How does a binder grip a surface of helices and loops where hydrophobic side chains, backbone groups and charges lie side by side? Covering the hydrophobic parts is rewarded, but a polar group cut off from water needs a new partner. This was the problem posed by a DUF3572 family protein from Hyphomicrobiales, and the binder was a nanobody. All structures and binding outcomes described here were computed, not measured.

Target sequence: MPIKERPAERARADDIALQALTFLAGDAERIAGFLEATGLDPSGLRDAVKRADFGAGVLAYLLSDEPLLLVFCAHASVEPATVSRAHDLLSPPVDPDSVVRRAH

Starting nanobody: EVQLVESGGGLVQPGGSLRLSCAASGRSPGVLTMGWYRQAPGKGRELVAGIKTLSGKTGYADSVKGRFTISRDNAKNTLYLQMNSLRPEDTAVYYCAFSRTPSPRPPVSDVDYWGQGTLVTVSS

Predicted complex (target, then binder):
């Protein structure tokens, strides 16, 4: 049972999300669009980056805007499917059984 | 493909309360806004309440402000609508909806995933 594979996949997904945030923050129009779309202000962004679900939110934003997603993919040398998988890995589970186990 | 299943609808007297739930199963990549819409008999579908997934900011139709509360359980990816002080004009089929648009009030044409609907009837 290679539990080690999940931490490595999660670490890669976290890295992709960090690259996505860096990509957005490197351009004034890109970061402004992200803040507007998500409803975060700059101080809210500082707090939000500390949350476990923030990376999934950054990737969800890119996945909602295909032209921007493709620019990011070219920048990061990744495929759109890789971004989609990273988003899935960082997202909270939707399976009620998974949530129940977490609640104990 | 995500499937959205609403529950909690029913018959209630004016002034009563209901709580709607929307259970999501499957994958919904790129969703930025979740919401409740309703359609009364013979009318178009209209936004009732929306919530942005990352910030948690909410918006309401004027007709329901102060009476309805949208909320979300991030751990379960479940969407709720608490409906208080119900009136006969609230009678409608209520739909859960997920949208990839960044708009806080997505028009119906911008909704990406719809639930099947749950009937709410407010009648003496």
């Amino acid at each position: 049972m290679p539990i080690k594979e999940r931490p490595a996949e999660r670490a890669r997904a976290d890295d992709i999300a960090l690259q996505a945030l860096t990509f957005l923050a490197g351009d004034a129009e890109r970061i402004a669009g992200f803040l507007e779309a998500t409803g975060l202000d700059p101080s809210g962004l500082r707090d939000a980056v500390k949350r476990a679900d923030f990376g999934a939110g950054v990737l969800a934003y890119l996945l909602s805007d295909e032209p921007l997603l493709l620019v990011f993919c070219a920048h990061a040398s990744v495929e759109p499917a890789t971004v989609s998988r990273a988003h899935d890995l960082l997202s909270p589970p939707v399976d009620p059984d998974s949530v129940v186990r977490r609640a104990h | 493909e995500v499937q959205l299943v609403e529950s909690g609808g029913g018959l209630v007297q004016p002034g009563g309360s209901l709580r709607l739930s929307c259970a999501a199963s499957g994958r919904s990549p790129g969703v930025l806004t979740m919401g409740w819409y309703r359609q009364a008999p013979g009318k178009g579908r209209e936004l009732v309440a929306g919530i942005k997934t990352l910030s948690g900011k909410t918006g309401y139709a004027d007709s329901v402000k102060g009476r309805f509360t949208i909320s979300r359980d991030n751990a379960k990816n479940t969407l709720y609508l608490q409906m208080n002080s119900l009136r006969p004009e609230d009678t409608a089929v209520y739909y859960c909806a997920f949208s990839r648009t960044p708009s806080p009030r997505p028009p119906v044409s911008d909704v990406d995933y719809w639930g099947q609907g749950t009937l709410v009837t407010v009648s003496s």

Numbering runs sequentially along each chain, without an antibody scheme. At the start, the binder's CDR1 lay against target A60, S64 and D88, its CDR2 against the stretch from F34 to L40 as well as F54 and G57, and its CDR3 against A37 and L63. Each step mutated the best design so far, called the reference, and was compared with it.

The first step was S55→R in CDR2. The serine had hydrogen-bonded to the backbone of target T38 and rested against G39 and L40. The complex bearing this mutation was predicted to be looser than the reference. No reliable pose emerged, but a long, charged side chain may have been hard to fit so near the target's backbone.

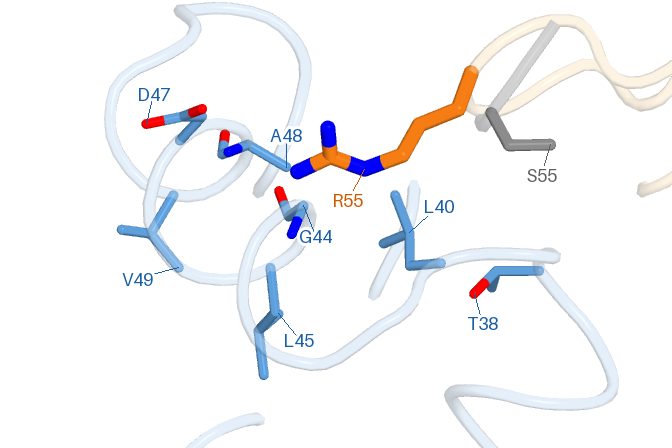
S55→R laid onto the earlier pose near target T38, L40 and D47, with the old side chain gray, the new one orange and target residues blue. In every panel, a dashed line is a polar contact in that particular model; the text follows the consensus of the predictions, so the two can differ.

The next step, S55→G, removed the side chain from the same contact with target T38, G39 and L40. Introduced into the reference, it produced a predicted loss in binding. The pose was again uncertain; in this setting, the serine's hydrogen bond may have been worth keeping.

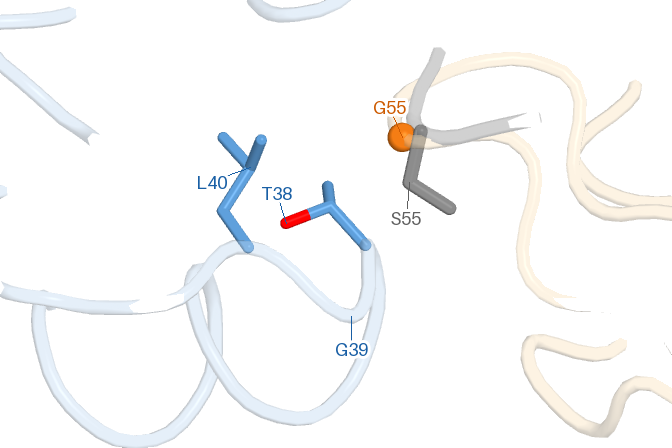
S55→G beside target T38, G39 and L40.

K52→T and K57→T came together in CDR2. K52 had hydrogen-bonded to the backbone of target A37, and K57 to that of G39, against which it also lay. Introducing the pair decreased the predicted affinity, and the binder could not be placed with confidence. Threonine may have been too short to replace those bonds, though neither mutation could be blamed individually.

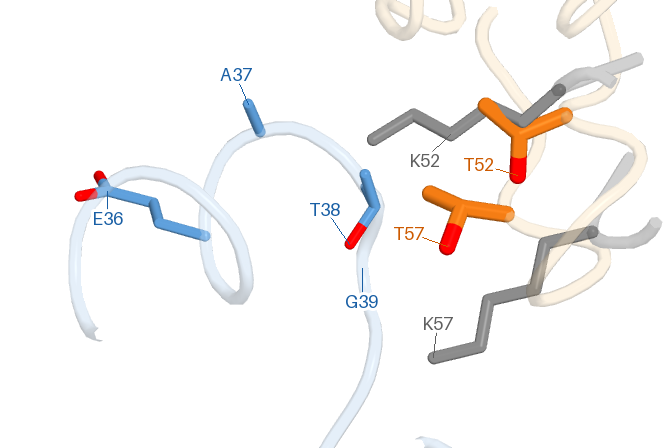
K52→T and K57→T near target E36, A37, T38 and G39.

T53→I changed a CDR2 residue that had made no consistent contact with the target. The resulting complex was predicted to be tighter, and it became the reference. The backbone of I53 now hydrogen-bonded to target R51. Since that bond did not involve the side chain, isoleucine probably acted indirectly, perhaps by settling the shape of the loop.

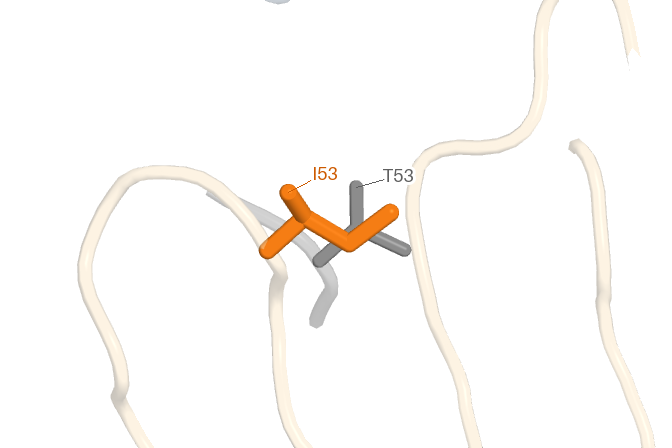
T53→I, with no target residue close enough to be drawn.

P29→Y was then combined with I53→L. The CDR1 proline had only grazed target L63 and H87, while I53 made its backbone bond to R51. Together they produced a large predicted loss in binding, with no dependable pose. Exchanging a rigid proline for a bulky ring could have disturbed CDR1, and moving the side-chain branch at 53 could have disturbed CDR2; the step did not separate these possibilities.

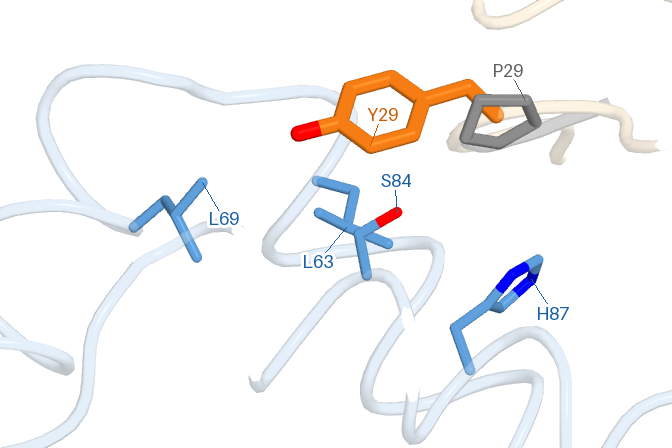
P29→Y near target L63, L69, S84 and H87.

G30→A added a methyl group in CDR1, where glycine had lightly brushed target A60, L63 and S64. It increased the predicted affinity and was carried forward. A30 nestled against target A60, L63 and H87, and binder R100 gained contact with S64, although binder R27 lost a hydrogen bond to S84. The methyl probably filled a small hollow, and alanine also restricts a loop's backbone more than glycine does.

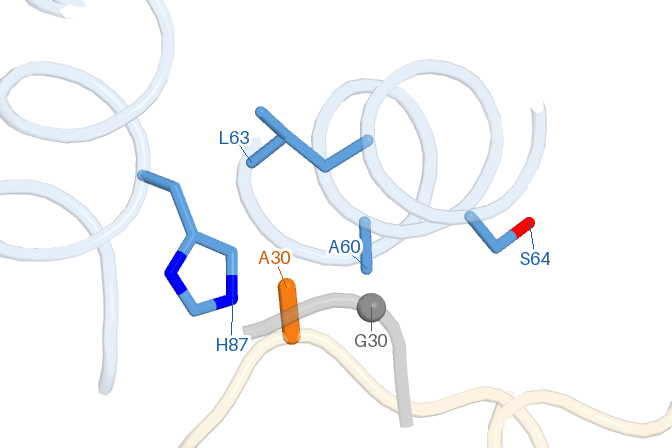
G30→A among target A60, L63, S64 and H87.

S55→R returned, now alongside A30 and I53, with the serine still bonded to target T38 and touching G39 and L40. This complex was predicted to be much looser than the reference and had no trustworthy pose. The intervening mutations had apparently done nothing to accommodate arginine here.

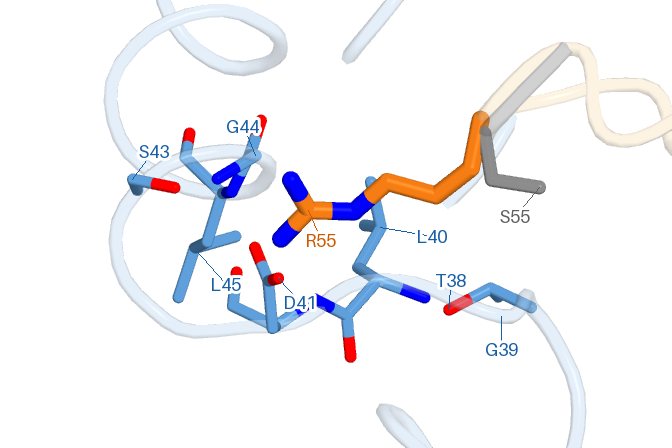
S55→R laid onto the earlier pose near target T38, G39, L40 and D41.

R27→I replaced a CDR1 arginine that lay against target D88 and formed a salt bridge with it. Introduced into the reference, it produced a large loss in predicted binding. The model settled on no clear pose. A short, branched hydrocarbon could offer the aspartate neither charge nor a hydrogen bond, which may have been the difficulty.

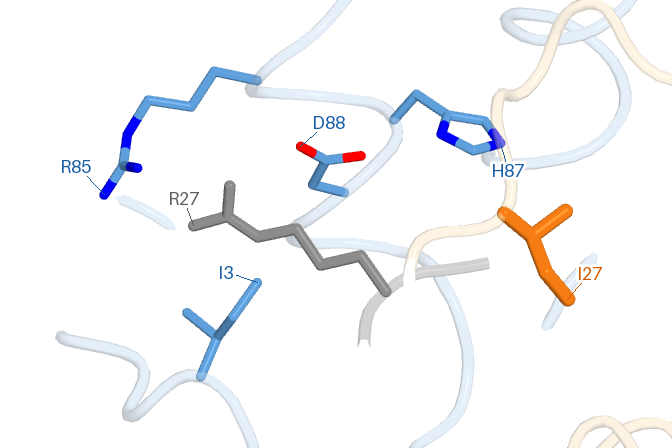
R27→I laid onto the earlier pose near target R85, H87 and D88.

R27→K put a different cation in place of the arginine paired with target D88. It left the predicted affinity about unchanged, and the reference kept R27. Lysine preserved both the packing and the salt bridge, suggesting that another long, positive side chain could do the same job.

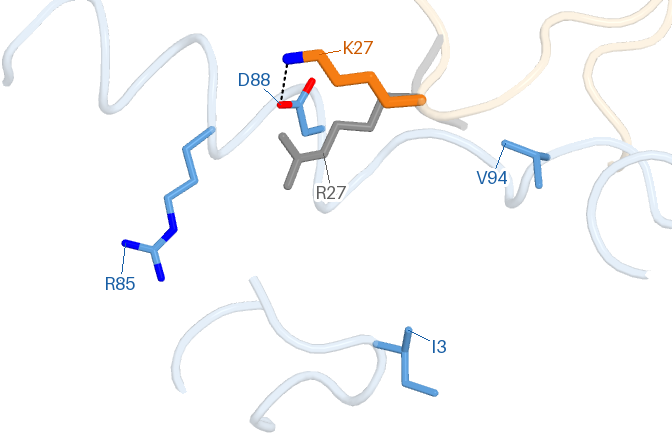
R27→K near target R85, D88 and V94.

R27→Y set an aromatic ring at that same contact with target D88. The complex was predicted to be about as tight as the reference, which stayed in place. Tyrosine made only glancing contact with target D88 and V94, so the salt bridge appeared dispensable in this background. The contacts did not explain why tyrosine was tolerated when isoleucine was not.

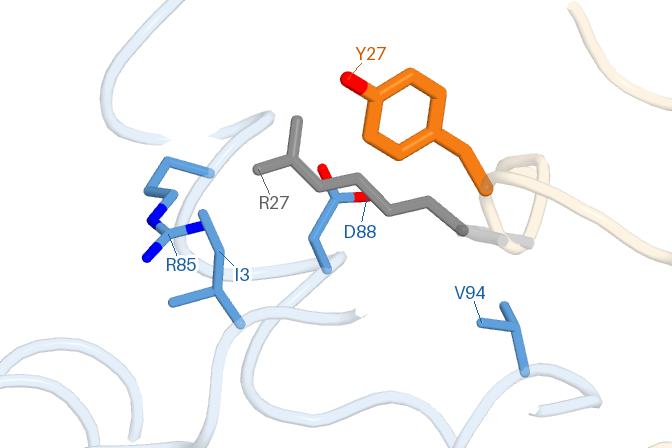
R27→Y near target R85, D88 and V94.

K52→L and S55→G were made together. In the current reference, K52 hydrogen-bonded to the backbone of target E36, while S55 bonded to that of T38 and touched G39 and L40. The pair produced a predicted gain in binding and gave the new reference. L52 packed against target T38, and G55 formed a backbone-to-backbone hydrogen bond with the same residue. Elsewhere, binder K57 let go of G39, and R27 traded its salt bridge with D88 for a hydrogen bond to that residue's backbone.

Recall that S55→G alone had lowered predicted binding in the starting design. Leucine may have helped seat the loop so that its backbone could take over from the serine. However, positions 30 and 53 had also changed since then, and K52→L was never tried alone, so the credit belonged to the pair.

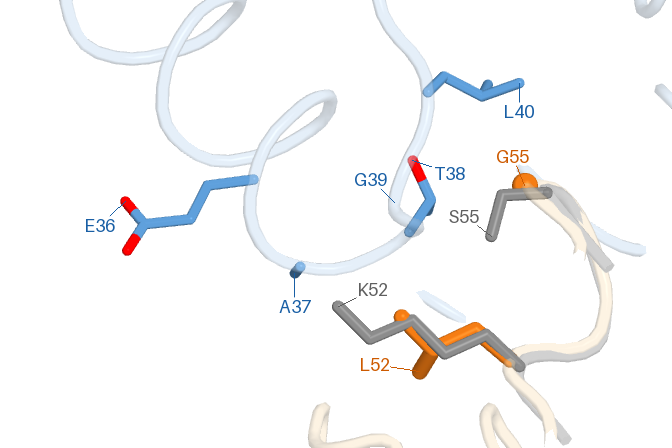
K52→L and S55→G along target E36, A37, T38, G39 and L40.

A30→G and V31→I altered neighbors in CDR1. A30 had sat against target A60, L63 and H87, whereas V31 scarcely reached A60. Introducing both sharply decreased the predicted affinity and left the pose unresolved. The lost methyl was a plausible cause, but added bulk at 31 could also have contributed.

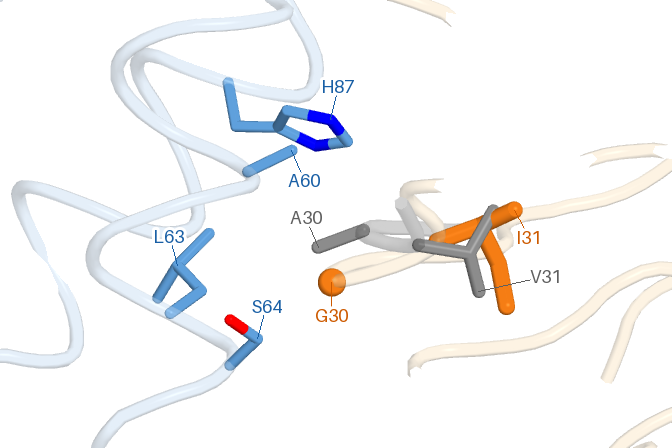
A30→G and V31→I near target A60, L63, S64 and H87.

I53→A shortened the residue whose backbone bonded to target R51. The complex was predicted to be far looser than the reference. A53 kept only a faint contact with R51, without the hydrogen bond. As with the earlier threonine, a smaller side chain seemed unable to hold the backbone in position, supporting a structural role for isoleucine.

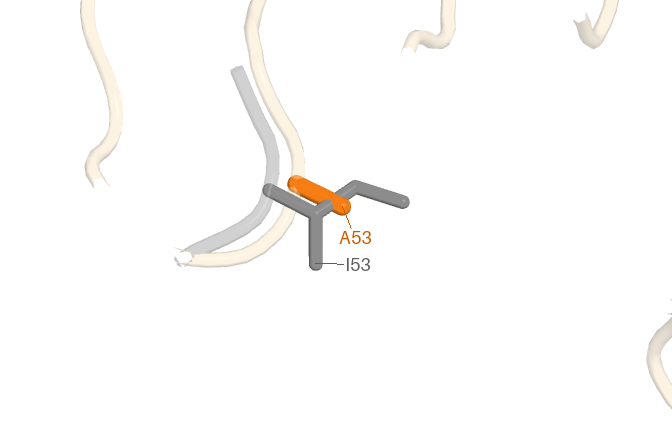
I53→A, with no target residue near enough to be shown.

L52→S placed a small polar residue where leucine had leaned on target T38. It produced a predicted loss in binding. Serine still touched T38 and hydrogen-bonded to its backbone, but the pose shifted. Binder G56 and K57 gained bonds to the backbone of target T38 and E36, respectively, and binder L54 moved from T38 to D53. Meanwhile, binder L32 left target A60 and I53 lost its bond to R51. The new hydrogen bonds apparently did not repay the disrupted fit.

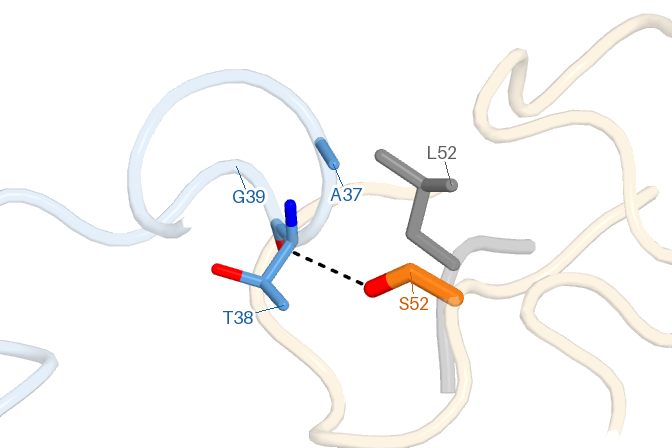
L52→S beside target A37, T38 and G39.

G55→L added a side chain to the glycine whose backbone paired with that of target T38. This greatly decreased the predicted affinity, and no credible pose was found. Like arginine before it, leucine was probably too large for so close an approach, or ill suited to the loop's turn.

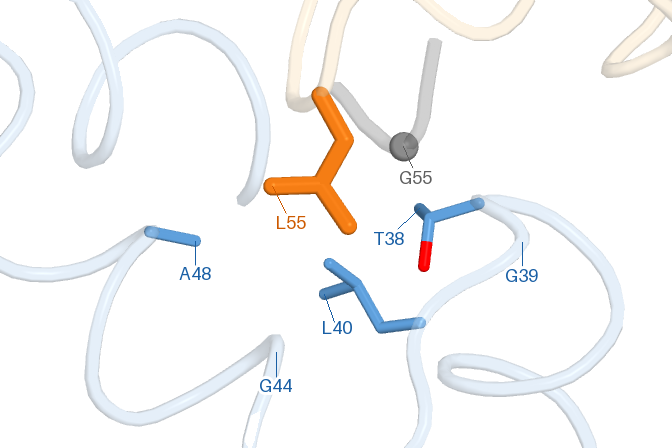
G55→L near target T38, G39, L40 and A48.

L52→T replaced the leucine resting on target T38 with a shorter, branched alcohol. The complex was predicted to be much looser than the reference. Threonine touched T38 and bonded to its backbone, as serine had, but in CDR1, R27 lost its hold on target D88 and L32 lost contact with S64. A short polar residue at 52 thus seemed to secure a local bond at the expense of the wider interface.

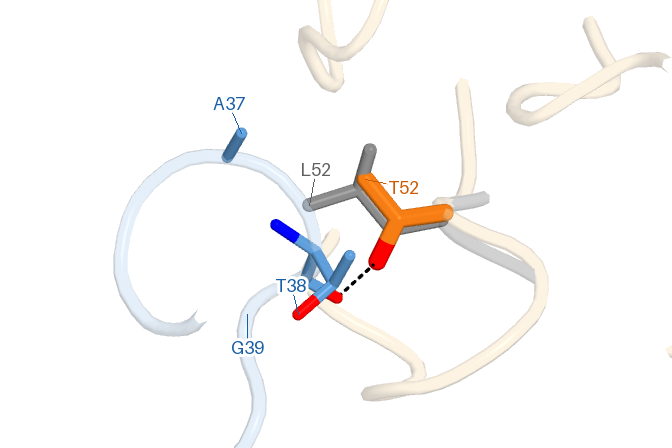
L52→T beside target A37, T38 and G39.

A30→G, on its own, removed the methyl lodged against target A60, L63 and H87. Introduced into the reference, it produced a large predicted loss in binding, with no well-defined pose. This reinforced the case for alanine and showed that the reversion alone could account for the earlier result with V31→I, whose own effect remained unknown.

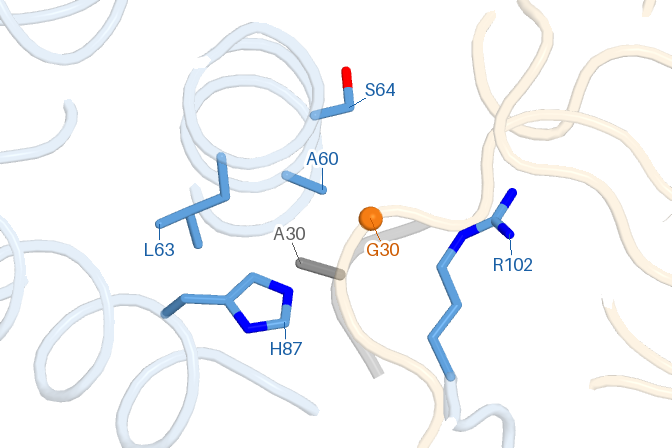
A30→G near target A60, L63, S64 and H87.

R27→Y was revisited in the current reference, where the arginine formed a salt bridge with target E5, lay against D88 and hydrogen-bonded to its backbone. The mutation strongly decreased the predicted affinity. Tyrosine again merely skimmed target D88 and V94. The likely difference from its earlier neutral result was that arginine now had more to lose, a reminder that a mutation's effect depends on its background.

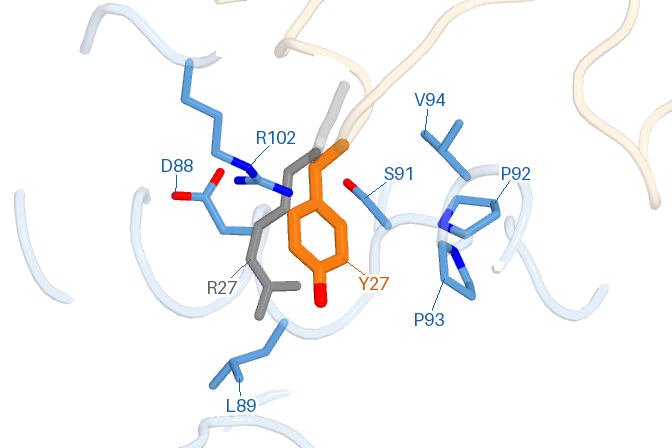
R27→Y near target D88, L89, P92 and V94.

The best design overall therefore carried G30→A, K52→L, T53→I and S55→G. It was predicted to bind far better than the starting nanobody, with a confidently modelled interface.

Final nanobody: EVQLVESGGGLVQPGGSLRLSCAASGRSPAVLTMGWYRQAPGKGRELVAGILILGGKTGYADSVKGRFTISRDNAKNTLYLQMNSLRPEDTAVYYCAFSRTPSPRPPVSDVDYWGQGTLVTVSS

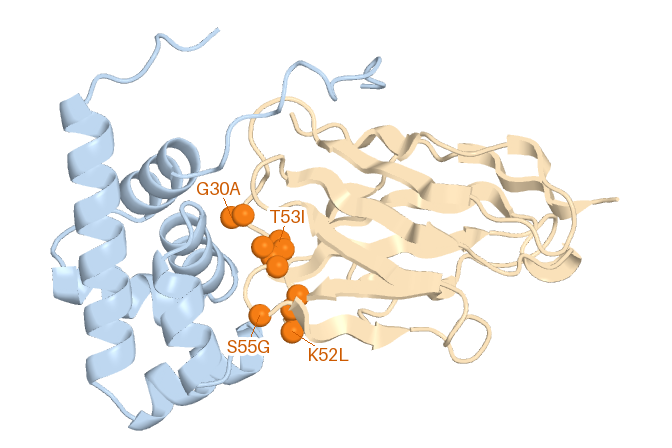
The final complex, with the target pale blue, the binder pale orange and the side chains that differ from the start as orange spheres.

For this target, the predictions favored close hydrophobic packing supported by backbone hydrogen bonds. In CDR1, that meant alanine at 30 against target A60, L63 and H87, and arginine at 27 reaching E5 and D88; lysine matched arginine only in the earlier background where it was tried. In CDR2, it meant leucine at 52 together with glycine at 55, both engaging target T38, and isoleucine at 53, whose backbone met R51.

Several unmutated binder residues completed the modelled interface, though their importance went untested. L32 lay on target A60, Y61 and S64, while L54 covered F34, T38, F54 and G57 and bonded through its backbone to R51. P102 touched target A37, and framework R72 formed a salt bridge with D53 despite lying near the like-charged R51.

The predictions disfavored bulky side chains at binder position 55, short polar ones at 52, smaller ones at 53, glycine at 30, and isoleucine or, in the final background, tyrosine at 27. Above all, they favored side chains that kept both CDR1 and CDR2 seated over those that added a local hydrogen bond while loosening the fit elsewhere.